Target, a DUF3224 domain-containing protein from Streptomycetaceae: MNRHVTGTFTFASWEENTSAEAEGGAKLGRASVANTFTGAVEAAGAVEYALVYTSPTEGVFCGYEHLTGSVEGRAGAFVIEHRGRFSGDTVHCALTVVPGSGSGELAGITGGGSFIARQGEPTTTYALDYHLG

Starting nanobody, numbered sequentially along the chain: EVQLVESGGGLVQPGGSLRLSCAASGRTGDILVMGWFRQAPGQEREFVALINLIVDLTDYSDSAKGRFTISRDNAKNTVYLQMNSLKPEDTGVYFCAAITGIIQSPTYWGQGTQVTVSS

Modelled complex:
């Protein structure tokens, strides 16, 4: 079963620190972020990001988000990879469901998606293409 | 739920110096980036300087480079803007700004402090 769905997420917390110690040269951050998903995905998300800053508000990031809840009424959990960049007030992120990460009614979930987020907008719209089969 | 209060503005002759301060209160532990913007009458706010409080990166507008320095005092949740070699075109209201996340954070703004550079 292949589905294209949308929804929104908001973050409830964002805790960011340097990696272990402040580094010279390239500047690395880590963030632990809690998200609430609504729409086709109804879930609590917890993501761990690694970030590389090239200016105070520009850089790239990657991370993994563990989602617990439901997708179109199917209860379970799964992991999504985030890979993206931020520049100015805008974030572009590609999402990939990690194969083998699904549990419960979401066992076997695969897929991918994206979001575009803007600083100052209280919610972010995501799109997800997923398969259960 | 971050509040920002600027101080240190005033009247100065061209070539002079001023040091602005921005004190943050509220949930200051969540602040990722602080900075300064300025606005002349009839103009949009323009970027002056930023500092990322997590990784200690700074950035400056072209007009500020070499003349202005942003710095911070971690113990007091305060950032500063040292402005040297001031020019009449630096005149405006200087606003402190902060964000608590790269996405979805609103920009928190102070009330502004007037800087006037006149001969």

The site has two parts. The binder's CDR2 and CDR1 sit around the target's Pro56 loop and nearby Lys27 and Tyr53. CDR3 lies against an aromatic strand surface (Phe9, Phe11, Trp14, Phe86) and the target loop from Gln119 to Thr123. Every structure and binding outcome here comes from computation, not experiment.

The first mutant is Q104F. The binder's Gln104 hydrogen-bonds to the target's Thr124 and the backbone of Phe9 and Phe11, and also rests against Thr10, Pro122 and Thr123. Relative to the starting design, Q104F is predicted to strongly disfavor complex formation. The ring reaches the target's Phe11 and Trp14 but makes no hydrogen bonds, and aromatic contact apparently cannot replace them.

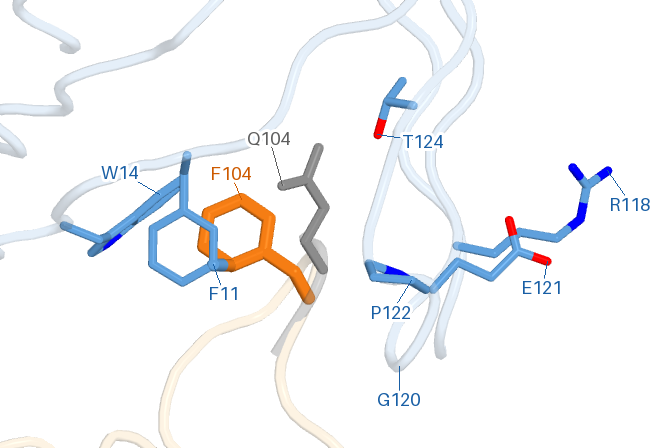
Q104F beside target Phe11, Trp14 and Thr124, with the old side chain gray, the new one orange and target residues blue. Throughout, dashed lines are the polar contacts of just the one model drawn; the discussion ignores those that don't recur across predictions.

In V33Y/S105A, the binder's Val33 starts against target Pro56 and Thr57, while Ser105 bonds through its backbone to target Gln119 and Gly120. Affinity is estimated to be far lower than the working design's. The model finds no reliable placement. Tyrosine may crowd the Pro56 loop, but either substitution could be responsible.

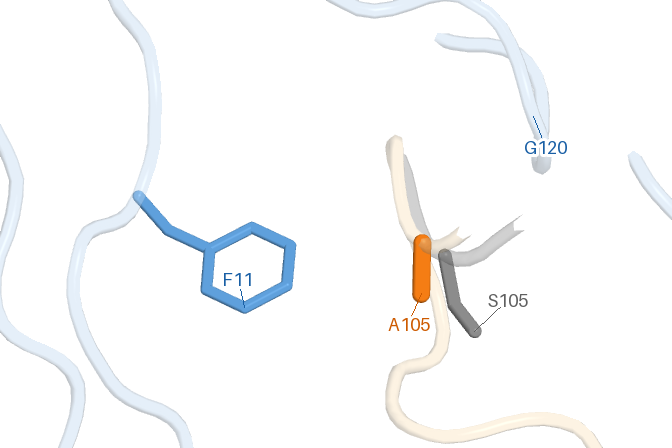
S105A near target Phe11 and Gly120.

L57T/I102V shrinks two hydrophobic binder residues: Leu57, which covers target Lys27 and Tyr53 through Pro56, and Ile102, which meets target Trp14 and Phe86. Predicted affinity probably sinks well below the working design's. The binding mode becomes uncertain, perhaps because shorter side chains leave gaps on both halves of the site.

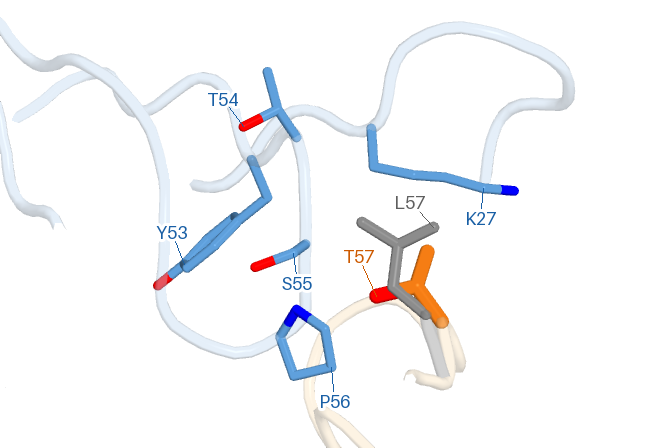
L57T overlaid on the earlier pose, with target Lys27 and Tyr53 through Pro56.

N52F/V55T changes the binder's Asn52, which hydrogen-bonds to the backbone of target Pro56, and Val55, which leans on target Lys27 and Tyr53. Basically, the pair pushes predicted binding sharply downward. No dependable complex emerges. Phenylalanine cannot supply the asparagine's bond and threonine makes a nonpolar contact more polar, so both are suspects.

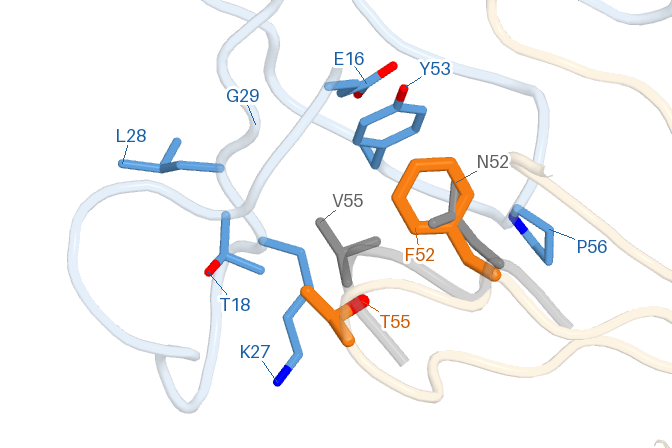
N52F/V55T overlaid on the earlier pose, with target Lys27, Tyr53 and Pro56.

Next is D59W/Q104N, replacing the binder's Asp59, next to target Pro56, and Gln104, bonded to the target's strands. In the model, it seems to disfavor the complex heavily, leaving no trustworthy pose. Asparagine keeps the amide but may be too short for the same partners, and the bulky tryptophan could add its own problem.

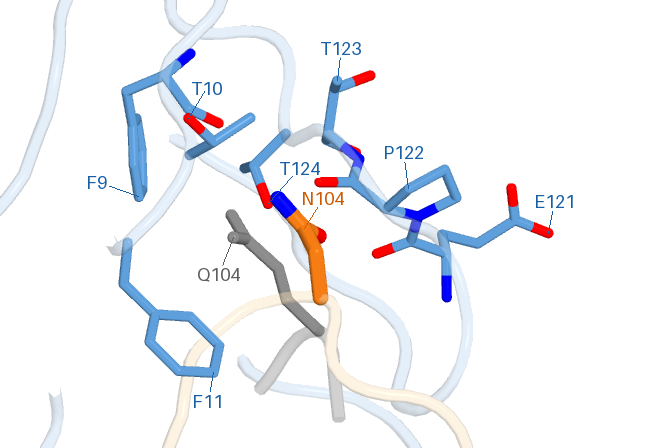
Q104N overlaid on the earlier pose, with target Phe9, Phe11 and Thr124.

D59Q/S105L again changes the binder's Asp59 at target Pro56, along with Ser105 at target Gln119 and Gly120. Its affinity is estimated to be higher, and it becomes the working design. Gln59 keeps the Pro56 contact without a charge. Leu105 trades the backbone bonds for contact with target Asp89, Thr90, Val91 and Gln119. The binder's Ile102 gains target Tyr53 and Thr57, while Ile103 swaps target Val91 and Ala117 for Tyr49. Losing the charge or repacking CDR3 could each explain the gain.

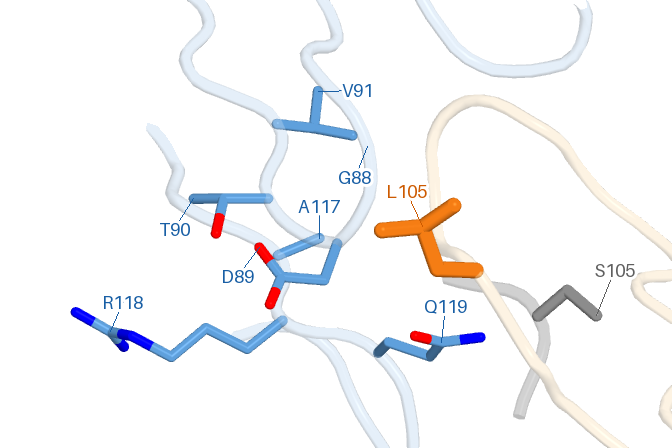
S105L with the old binder overlaid on the new pose, near target Asp89, Thr90, Val91 and Gln119.

L32F/L57Y puts rings in place of the binder's Leu32, now against target Trp14 and Glu16, and Leu57, against target Lys27, Tyr53, Ser55 and Pro56. Modelled affinity probably falls far below the working design's. The nanobody is no longer placed with confidence, possibly because rigid rings fit poorly into one or both spaces.

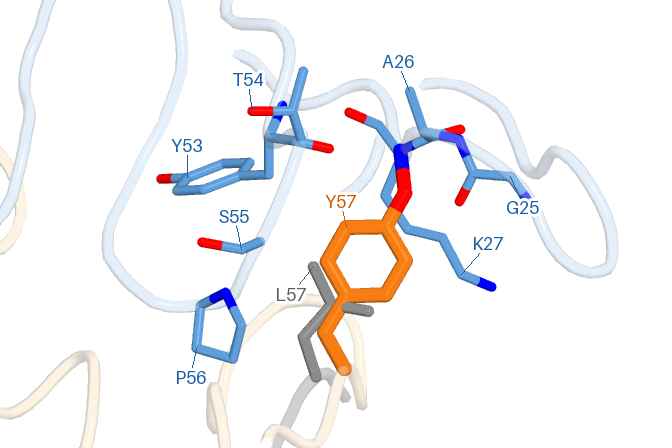
L57Y near target Lys27, Tyr53, Ser55 and Pro56.

T58F/Q59V alters neighboring binder residues: Thr58 only grazes target Pro56, while Gln59 lies against it. The prediction is a steep drop in binding. With no credible pose to inspect, the contacts cannot explain why.

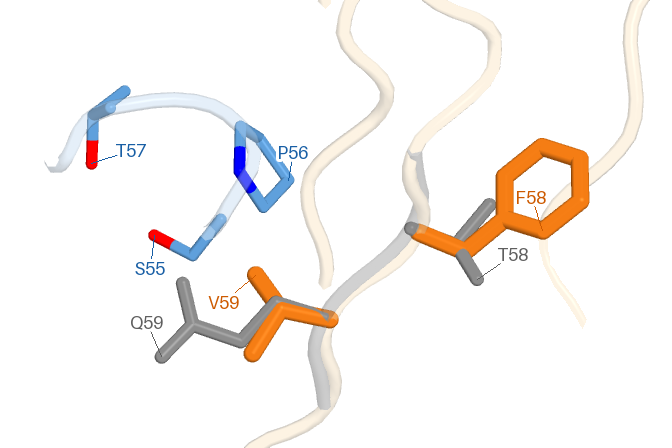
T58F/Q59V overlaid on the earlier pose, with target Ser55, Pro56 and Thr57.

L32N/L50Q/L105F replaces the binder leucines that meet target Trp14 and Glu16, target Pro56, and target Asp89 through Val91 plus Gln119, respectively. Relative to the working design, it is expected to greatly disfavor complex formation. The geometry is unresolved. Two nonpolar contacts turn polar and another grows bulkier, so the cost cannot be assigned.

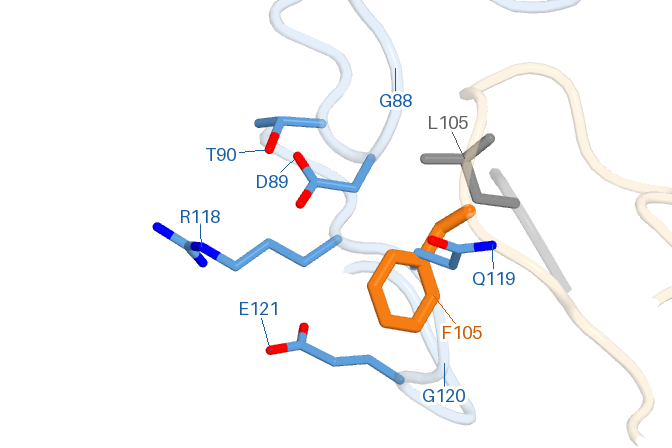
L105F overlaid on the earlier pose, with target Asp89, Thr90 and Gln119.

L57M/G101H/L105S changes the binder's Leu57 beside target Lys27 and Tyr53, Gly101, which just brushes target Phe11 and Trp14, and Leu105 beside target Val91. Estimated affinity is higher than the working design's, so all three substitutions carry forward with Gln59. Met57 adds target Ala26 and Thr54, His101 settles against Phe11 and Trp14, and the restored Ser105 regains its bonds to Gln119 and Gly120. The binder's Ile103 also recovers target Val91 and Ala117. Flexible methionine plausibly follows the surface well, and histidine fills space that glycine left open, but neither is tested alone.

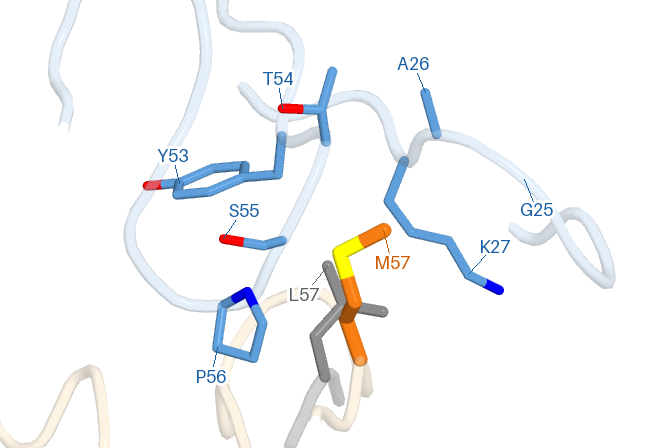
L57M near target Ala26, Lys27 and Tyr53 through Pro56.

T58F/H101F/Q104N involves the binder's Thr58 at the fringe of target Pro56, His101 on target Phe11 and Trp14, and Gln104 with its strand bonds. Computed affinity probably ends up far below the working design's. Phe58 still hardly reaches the target, Phe101 shifts to Trp14 and Glu16, and Asn104 touches Glu121 and Pro122 without hydrogen bonding. The binder's Ile102 and Ile103 lose target Phe86 and Trp14, respectively. The missing bonds fit the Q104F result, though the other substitutions may contribute.

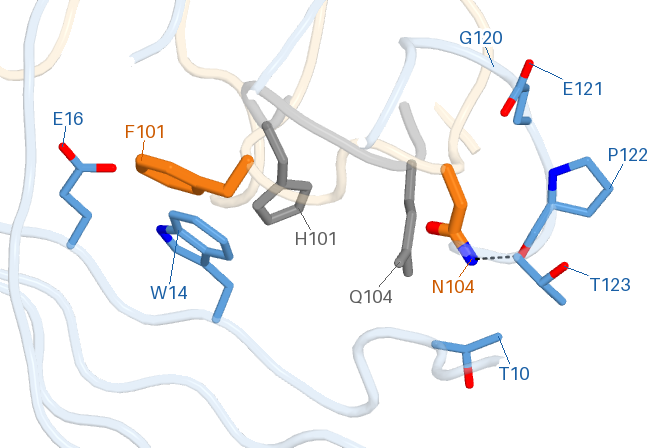
H101F/Q104N near target Trp14, Glu16, Glu121 and Pro122.

Q104P changes only the binder glutamine bonded to target Phe9, Phe11 and Thr124. Basically, it sends predicted binding a long way down, and the working design stays. Proline merely skims target Phe11, Thr124 and the stretch from Ala117 to Glu121. Every replacement tried here appears to lack glutamine's combination of reach and hydrogen bonding.

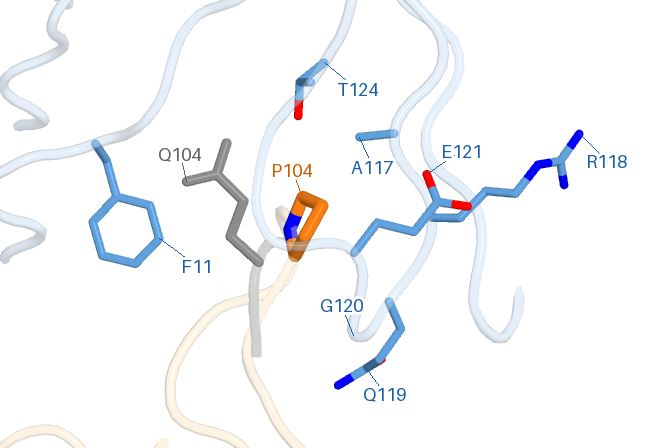
Q104P near target Phe11, Ala117 through Glu121, and Thr124.

L32Q replaces a binder leucine that now has only glancing contact with target Glu16 and Tyr53. Compared with the working design, it seems to strongly disfavor the modelled complex. Gln32 hydrogen-bonds to both residues, yet the binder's Ile103 loses target Ala117 and Gln104 loses target Pro122 and Thr123. The new bonds may not repay the cost of burying an amide and disturbing CDR3.

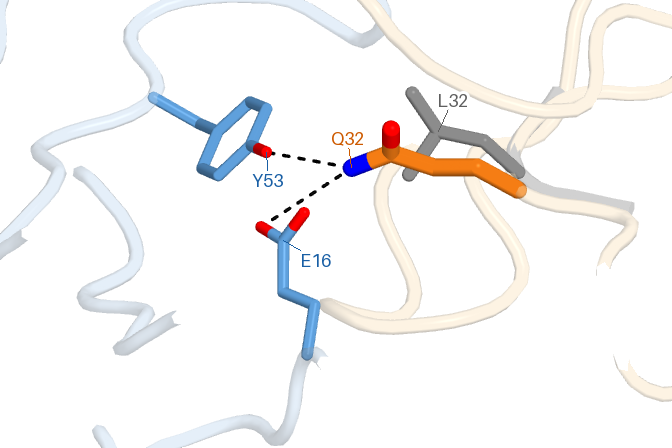
L32Q with target Glu16 and Tyr53.

L50F/S105G changes the binder's Leu50, on target Pro56, and Ser105, bonded to target Gln119 and Gly120. Affinity is estimated to be lower than the working design's, though less drastically than with L32Q. Phe50 adds target Thr57, while Gly105 keeps the Gly120 bond but loses Gln119. The binder's His101 leaves target Phe11 and bonds to Glu16, and Ile102 loses target Phe86. Poorer CDR3 seating is a plausible cause, but either substitution could produce it.

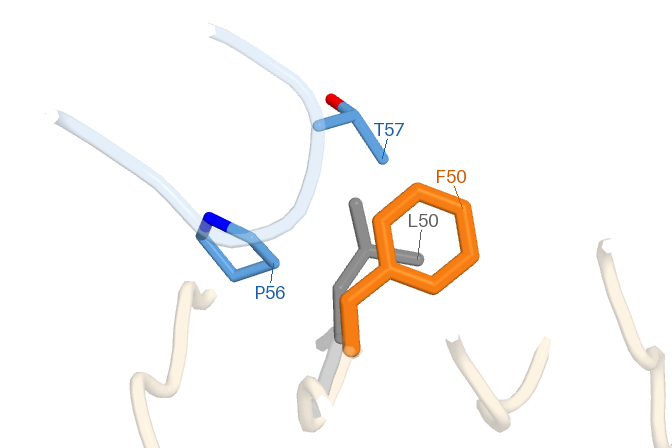
L50F with target Pro56 and Thr57.

P106M replaces a binder proline that scarcely reaches target Gln119 and Gly120. Predicted affinity probably rises above the working design's, and Met106 is kept. It lies against target Gly120 and Pro122. The binder's Ile102 picks up target Trp14 and Phe61, and Leu32 gains Tyr53, although Ile103 loses Ala117. This substitution earns the credit alone, likely through its longer nonpolar reach and perhaps a freer backbone.

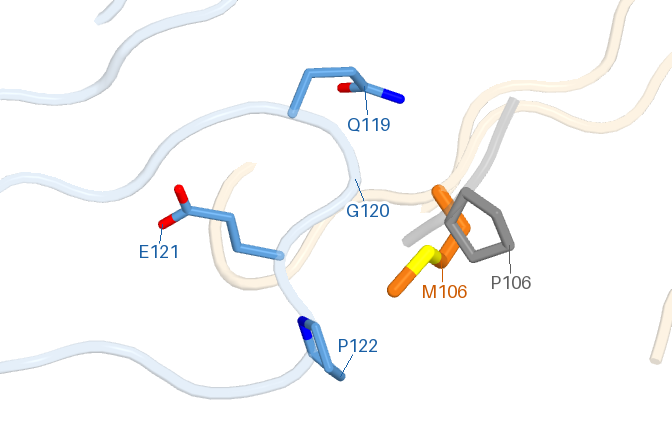
P106M beside target Gln119 through Pro122.

V55F/S105Q enlarges the binder's Val55, against target Thr18, Lys27 and Tyr53, and Ser105, bonded to target Gln119 and Gly120. The pair drives expected binding sharply downward. Phe55 adds target Leu28, while Gln105 bonds to the backbone of target Gly88 and keeps Gly120, but no longer bonds to Gln119. The binder's Ile102 loses target Trp14 and Phe61, and Ile54 loses Asn17. The added bulk may displace neighbors, though size at 105 alone is a doubtful explanation, since leucine there was part of an improvement.

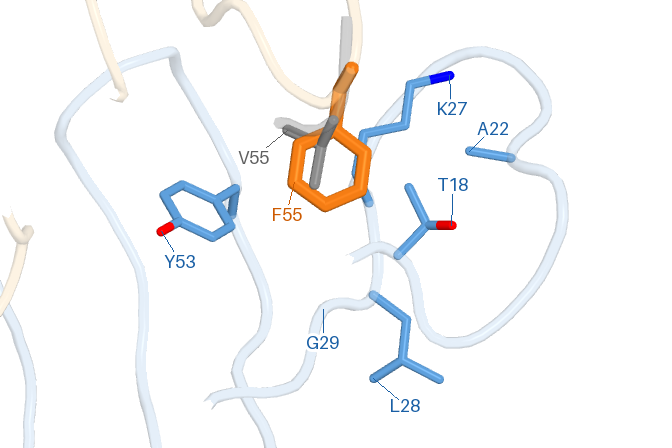
V55F near target Thr18, Lys27, Leu28 and Tyr53.

The best design overall carries L57M/D59Q/G101H/P106M, has a confidently modelled interface and is predicted to bind far better than the start: EVQLVESGGGLVQPGGSLRLSCAASGRTGDILVMGWFRQAPGQEREFVALINLIVDMTQYSDSAKGRFTISRDNAKNTVYLQMNSLKPEDTGVYFCAAITHIIQSMTYWGQGTQVTVSS

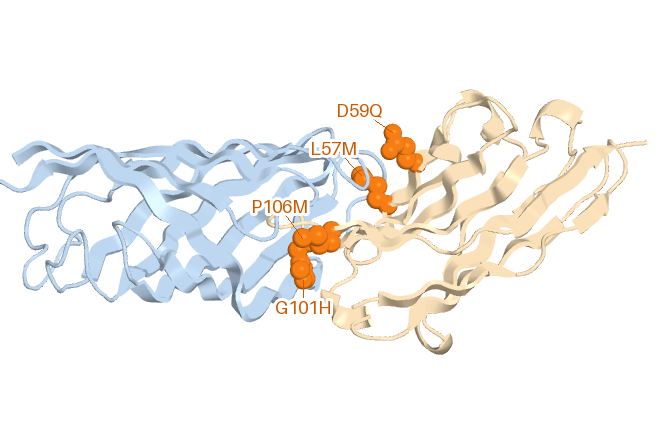
The final complex, with the target pale blue, the binder pale orange and side chains that differ from the start as orange spheres.

So what does this target want? Most clearly, the predictions favor glutamine at binder position 104, long enough to hydrogen-bond to target Thr124 and the backbone of Phe9 and Phe11. Around it, they favor nonpolar Ile102 and Ile103 on the target's aromatic surface, His101 against target Phe11 and Trp14, and flexible Met106 over target Gly120 and Pro122. The binder's Ser105 and Thr107 supply bonds to the target's Gln119 loop, although leucine at 105 also appears workable.

Around target Tyr53 and Pro56, the favored binder has aliphatic residues at 32, 33, 50 and 55, Asn52 for the backbone bond, methionine at 57 and neutral glutamine at 59. Most of these preferences come from combined substitutions and remain tentative. The predictions argue against replacing Gln104, putting an amide at 32 or adding large aromatics to CDR1 and CDR2, since every mutant that did so lost ground, even when it made new contacts.